# Designing a minibinder against a winged helix DNA-binding protein

The target is a winged helix DNA-binding protein from an uncultured Novosphingobium species.

Target sequence: MIADERARELLRAAFDLFSDEPLIDPVETASSPSRPRDRIDFAEKLYNLRSARAETFGHDLFGEPAWDILLDLFIQKGRGRRVSVTSACIASNVPATTALRWISILGDRGLIEKRNDPEDKRRTFLEISERGLREMTHFLTNLSSSRESDNGRP

Starting binder: SFEEDLKNIRERFKGDPELLRRIKERYGVLIEELKDDDSPEAKELKELMLNDLLANMEDYQREKEAQ

All structures and outcomes here are computed predictions, and none comes from an experiment.

## Around target S84 to S87

Step 1 makes the binder mutations E32->R in helix 2 and M57->G in helix 3, where neither old residue steadily touches the target. Predicted affinity increases, and this design becomes the template, the best so far and the basis for the next step. The new residues make no steady contact either. Binder D52 gains a hydrogen bond to target S84, so any benefit is probably indirect.

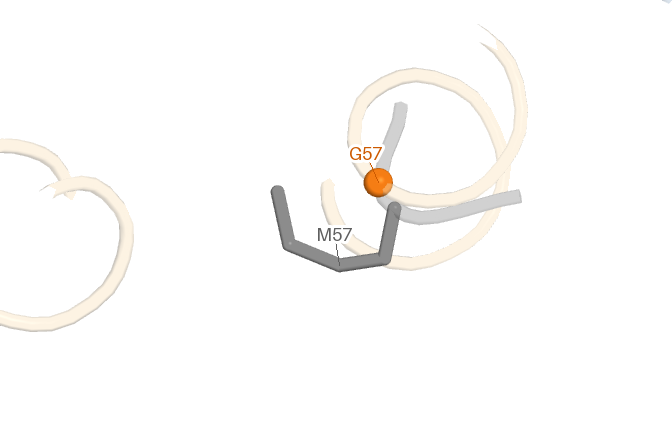
M57->G, with no target residue near enough to draw; close-ups show old side chains in gray, new ones in orange and target residues in blue. Here and below, any dashes link polar atoms that lie close in one sampled model; the text follows the consensus of the predictions, so the two can differ.

Step 2 combines D37->E, at a loop position that grazes target T97, with D52->E, where the aspartate bonds to target S84 and rests on T86. Predicted affinity increases again, and both mutations enter the template. Binder E37 still only grazes, but E52 hydrogen-bonds to both target S84 and T86. The extra methylene may let its carboxylate reach both residues, although the two mutations are not tested separately.

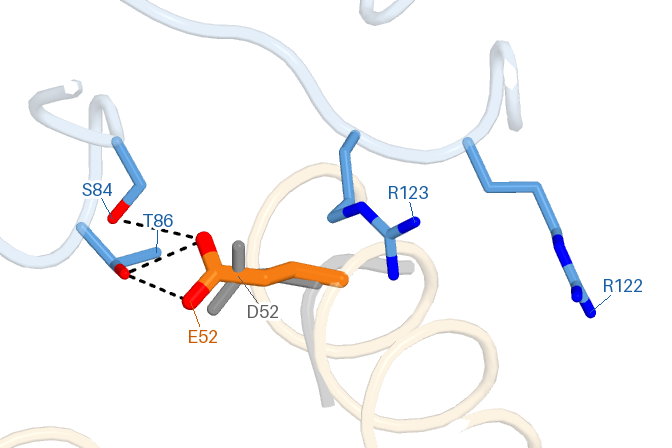
D52->E with target S84, T86, R122 and R123.

Step 3 brings R26->K, L53->A and E63->A. Of the old residues, only R26 engages the target, hydrogen-bonding to its S84, T86 and S87. The result is an increase in predicted affinity, and all three are carried forward. Binder K26 keeps just the bond to target S87, A63 brushes target A14, and A53 has no steady partner. These contacts do not explain the gain.

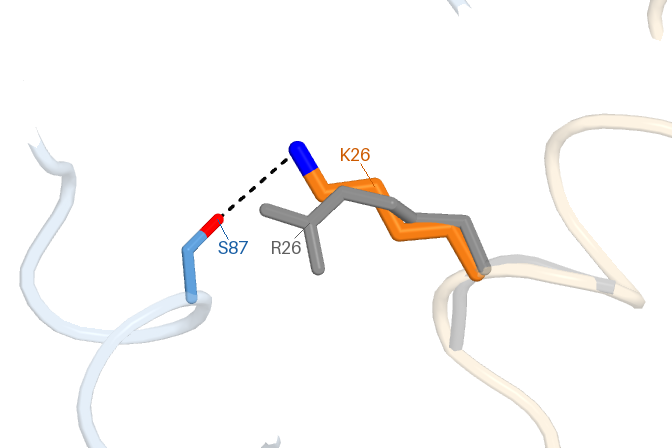
R26->K beside target S87, with the old binder overlaid on the new pose.

## The target's R122 loop and the contacts of binder helix 2

Step 4 tries E44->F, N56->W and E58->Y in helix 3. Binder E44 lies against target L100 and forms a salt bridge with K114, N56 hydrogen-bonds to target R123, and E58 pairs with target R122. Predicted affinity decreases sharply, so the template stays. The variant has no reliable placement on the target. Bulky aromatic rings cannot replace the salt bridges, which plausibly accounts for part of the loss.

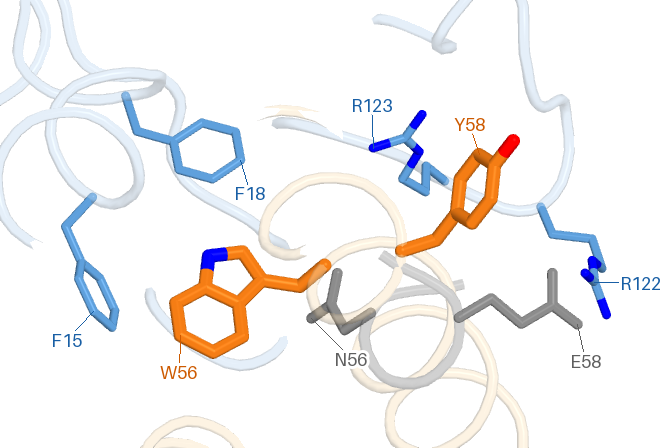
N56->W and E58->Y with target F15, F18, R122 and R123.

In step 5, R22->E changes a helix 2 residue resting on target F18, and E37->Q changes one that now has no steady contact. Predicted affinity is essentially unchanged, and neither is kept. Binder E22 meets target L11 instead, while binder L19 and I23 settle against target F15. Tolerating a charge reversal suggests that position 22 need not be positive.

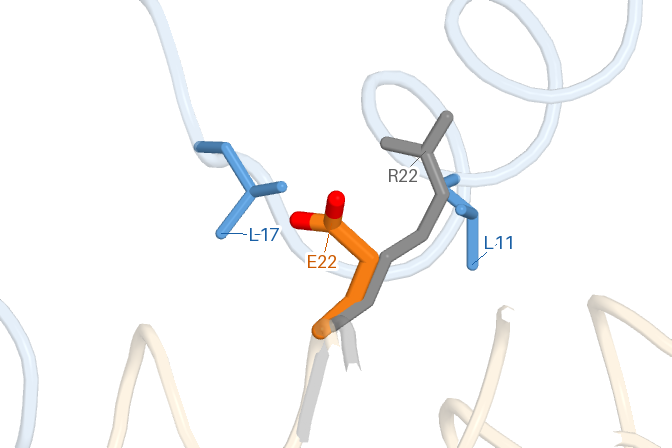
R22->E with target L11 and L17, the old binder overlaid on the new pose.

Step 6 makes K26->V, P40->E and E47->Q. Only the lysine has a steady partner, target S87. A large decrease in predicted affinity follows, and the mutations are dropped. Binder V26 lies against target T86, C89 and A96, E40 grazes target R122, and Q47 remains free. Binder L30 loses target I90. Valine's side chain cannot hydrogen-bond, and its different neighbors suggest that helix 2 sits differently.

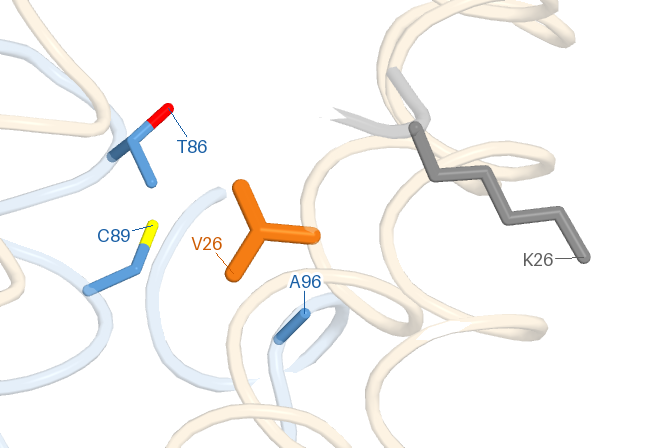
K26->V with target T86, C89 and A96, the old binder overlaid on the new pose.

Step 7 introduces E33->L, S39->P and D59->W. Binder E33 bonds to the backbone of target A96, S39 brushes target T97, and D59 pairs with target R123 while sitting near the like-charged D120. Predicted affinity decreases steeply, leaving the template in place. No trustworthy pose emerges. Losing two polar anchors could explain this, as could a proline constraining the binder's loop.

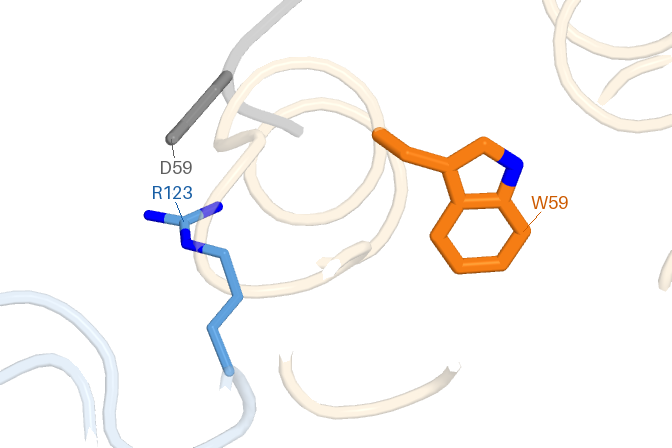
D59->W near target R123, with the variant overlaid on the template's pose.

Step 8 tests K26->R, N56->K and D59->E. The old lysine bonds to target S87, and the other two hold target R123. Here predicted affinity decreases greatly, and nothing is retained. Binder R26 keeps the bond and adds a salt bridge to target D20, while E59 still pairs with target R123. Binder K56, however, turns to target F18, and the hydrogen bonds from binder A55 to target R123 and binder E52 to target S84 disappear. A lysine close to the target's arginine may be repelled, disturbing the surrounding network.

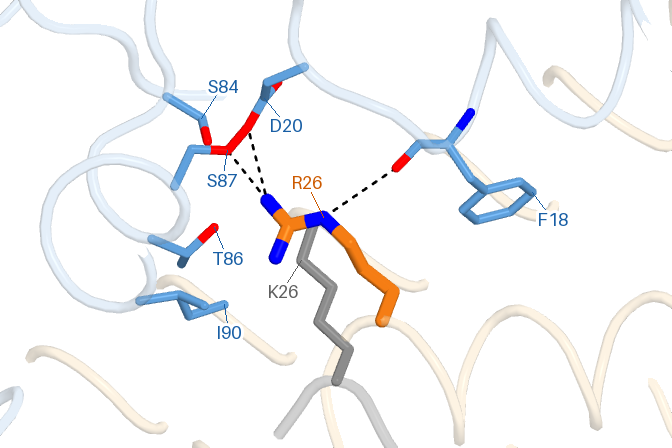
K26->R with target F18, D20, S84, T86, S87 and I90.

## The patch at target C89, A96 and L100

Step 9 makes L45->V, A55->W and N56->E. Binder L45 nestles against target C89, A96 and L100. Binder A55 lies against target R122 and R123, and both its backbone and N56 bond to that R123. Predicted affinity decreases by a wide margin, so the template holds. Binder V45 no longer reaches target C89, W55 leans on target D120 and R123 without the backbone bond, and E56 finds no steady partner. Valine may be too short and tryptophan too large, and an opposite charge at position 56 evidently does not guarantee a salt bridge.

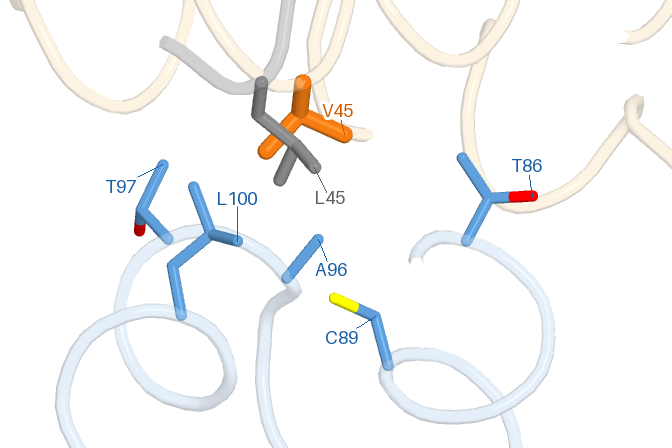
L45->V with target T86, C89, A96, T97 and L100.

Step 10 applies L34->H, E41->R and L54->M. Binder E41 rests on target T97 and L100, while the two leucines graze target T97 and R122, respectively. Predicted affinity decreases, and the set is discarded. Binder H34 contacts target P95, A96 and T97 and takes over the A96 backbone bond from binder E33. Binder M54 stays marginal, and L45 loses target C89. The new R41 meets target T97 and R101, so like charges may add to the cost.

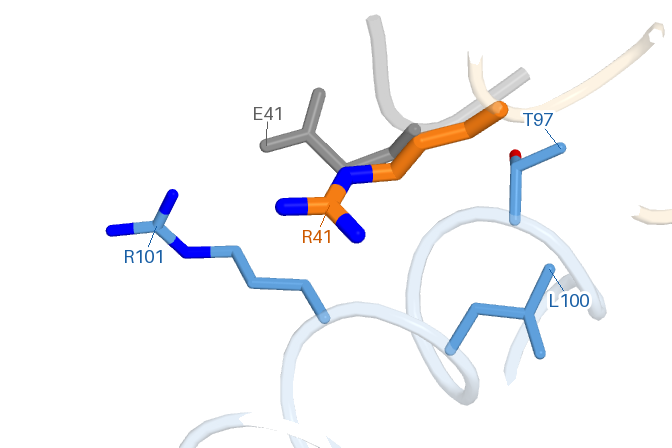
E41->R with target T97, L100 and R101.

Step 11 pairs A42->N with E58->W. The alanine skims target T97, and the glutamate forms a salt bridge with target R122. There is a large decrease in predicted affinity, and neither is adopted. Both new residues only skim those same partners, while binder E41 loses target L100 and binder L45 loses target C89. The missing salt bridge may matter, but so may a larger polar residue beside the hydrophobic patch.

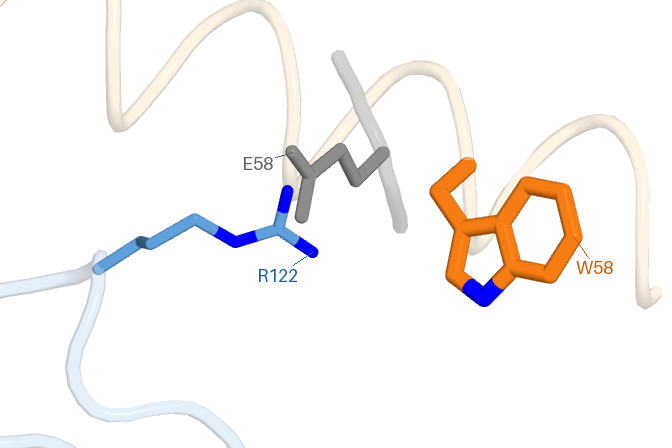
E58->W beside target R122.

Step 12 revisits K26->R, this time with L34->A. The lysine bonds to target S87, and the leucine lightly touches target T97. Predicted affinity decreases drastically, and the template is unchanged. The binding mode becomes uncertain. Since earlier templates accommodate arginine at position 26, suspicion falls partly on removing L34, which may support the binder's own fold.

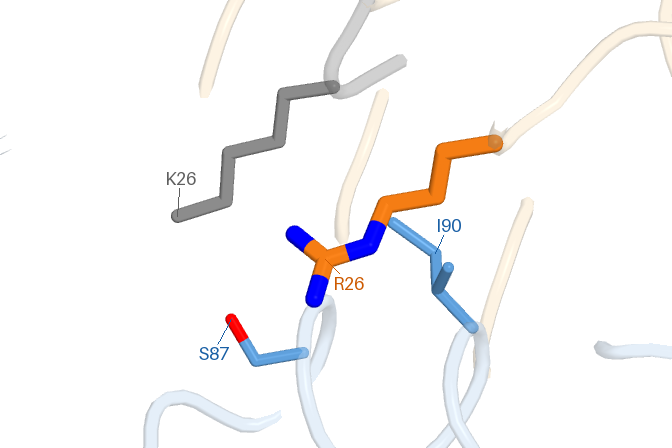
K26->R with target S87 and I90, the variant overlaid on the template's pose.

Step 13 makes E44->R and L45->A, changing the partner of target K114 and the leucine that covers target C89, A96 and L100. Predicted affinity decreases strongly, and both are set aside. Binder R44 puts a positive charge next to target K114, A45 hardly reaches target A96 and L100, and binder L48 loses target V85. Repulsion and an underfilled hydrophobic patch probably both contribute.

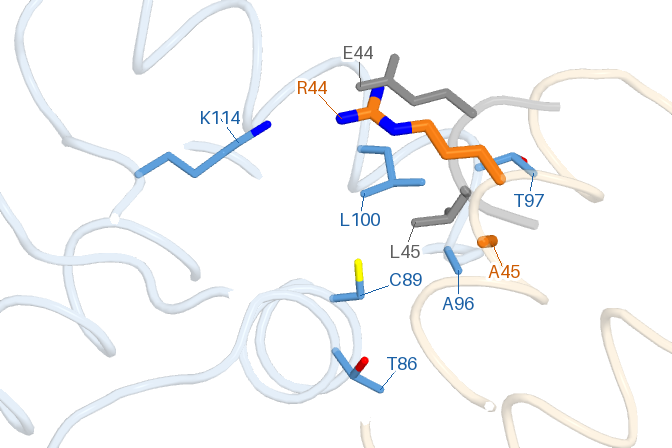
L45->A and E44->R with target T86, C89, A96, T97, L100 and K114.

## Target F18 and the rim around L100

Step 14 tries R22->V, E41->M and L54->R. Binder R22 rests on target F18, E41 rests on target T97 and L100, and L54 grazes target R122. Predicted affinity holds about steady, so the template stays. Binder V22 contacts target A14, F15 and F18, M41 keeps the old partners and adds target R101, and R54 remains peripheral. Binder A55 loses its backbone bond. Gains and losses may cancel, and position 41 apparently does not require an acid.

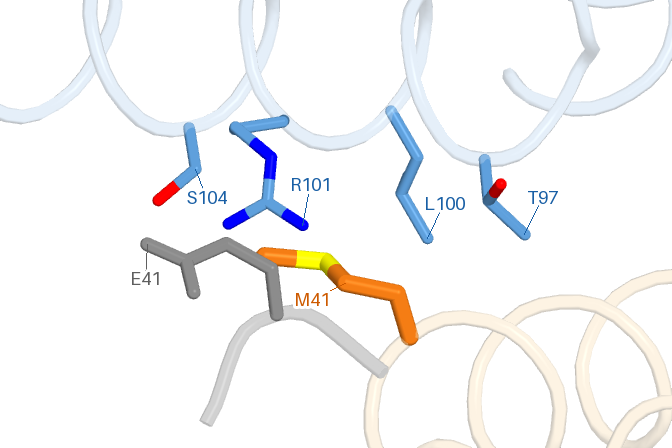
E41->M with target T97, L100, R101 and S104.

Step 15 combines R22->Y, L45->I and N56->Y, at positions that contact target F18, the C89 patch and R123, respectively. Predicted affinity decreases, and these mutations are left behind. The pose shifts, with binder Y22 against target L11 and F15, and binder Y56 against target F15, L17 and R123. Binder I45 gains target T97 but misses C89, and binder K26 and A55 lose their hydrogen bonds. The added aromatic packing seems not to repay those losses.

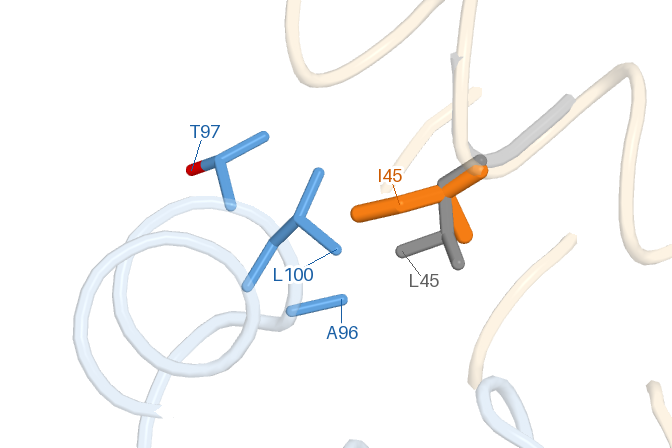
L45->I with target A96, T97 and L100, the old binder overlaid on the new pose.

Step 16 makes E44->K and E58->A, replacing the glutamates that pair with target K114 and R122. The outcome is a decrease in predicted affinity, and the template stands. Binder K44 still lies against target L100, A58 only brushes target R122, and both salt bridges are gone. With no other contact changes evident, lost charge complementarity is the likely cause.

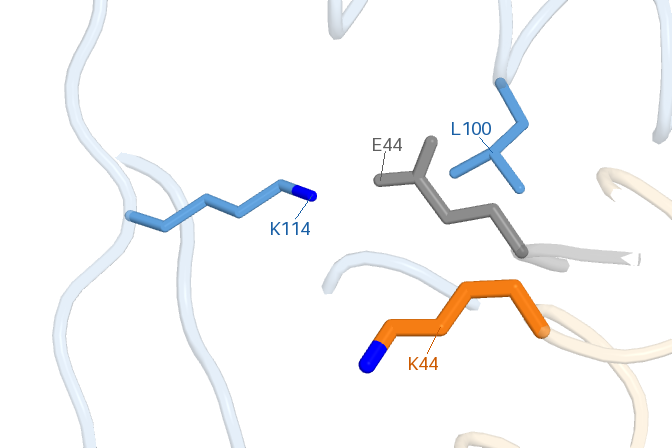
E44->K with target L100 and K114.

## What this target wants

The best design is the template from step 3, carrying R26->K, E32->R, D37->E, D52->E, L53->A, M57->G and E63->A. Its predicted affinity is far higher than that of the starting binder, and its interface is modelled with confidence.

Final binder: SFEEDLKNIRERFKGDPELLRRIKEKYGVLIRELKDEDSPEAKELKELMLNEALANGEDYQRAKEAQ

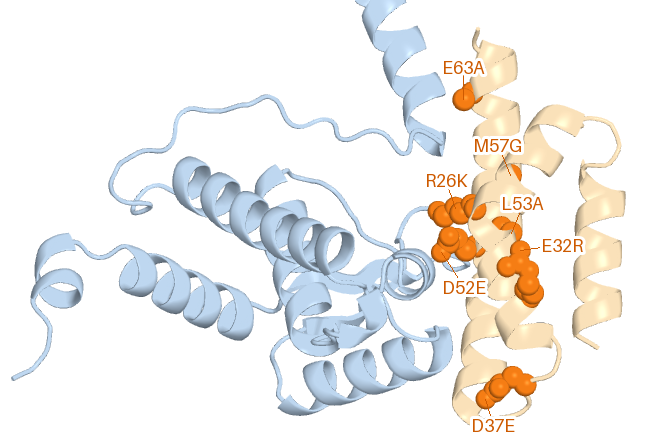
The final complex, with the target in pale blue, the binder in pale orange and side chains that differ from the start as orange spheres.

Every step changes several residues, so single-position preferences are inferences. The predictions favor a hydrophobic center, with binder L45 on target C89, A96 and L100, binder L48 on target V85, and binder L30 on target I90. Around it they favor polar side chains: binder K26 for target S87, E52 for target S84 and T86, and E33 for the backbone of target A96.

They also favor acids at binder positions 44, 58 and 59, facing target K114, R122 and R123, with a small A55 and a neutral, polar N56 beside that last arginine. Binder positions 22 and 37 appear more tolerant.

The changes to avoid, according to the predictions, are shortening or β-branching binder L45, replacing binder L34, placing positive charges opposite target K114, R101 or R123, and trading the polar anchors for large aromatic rings.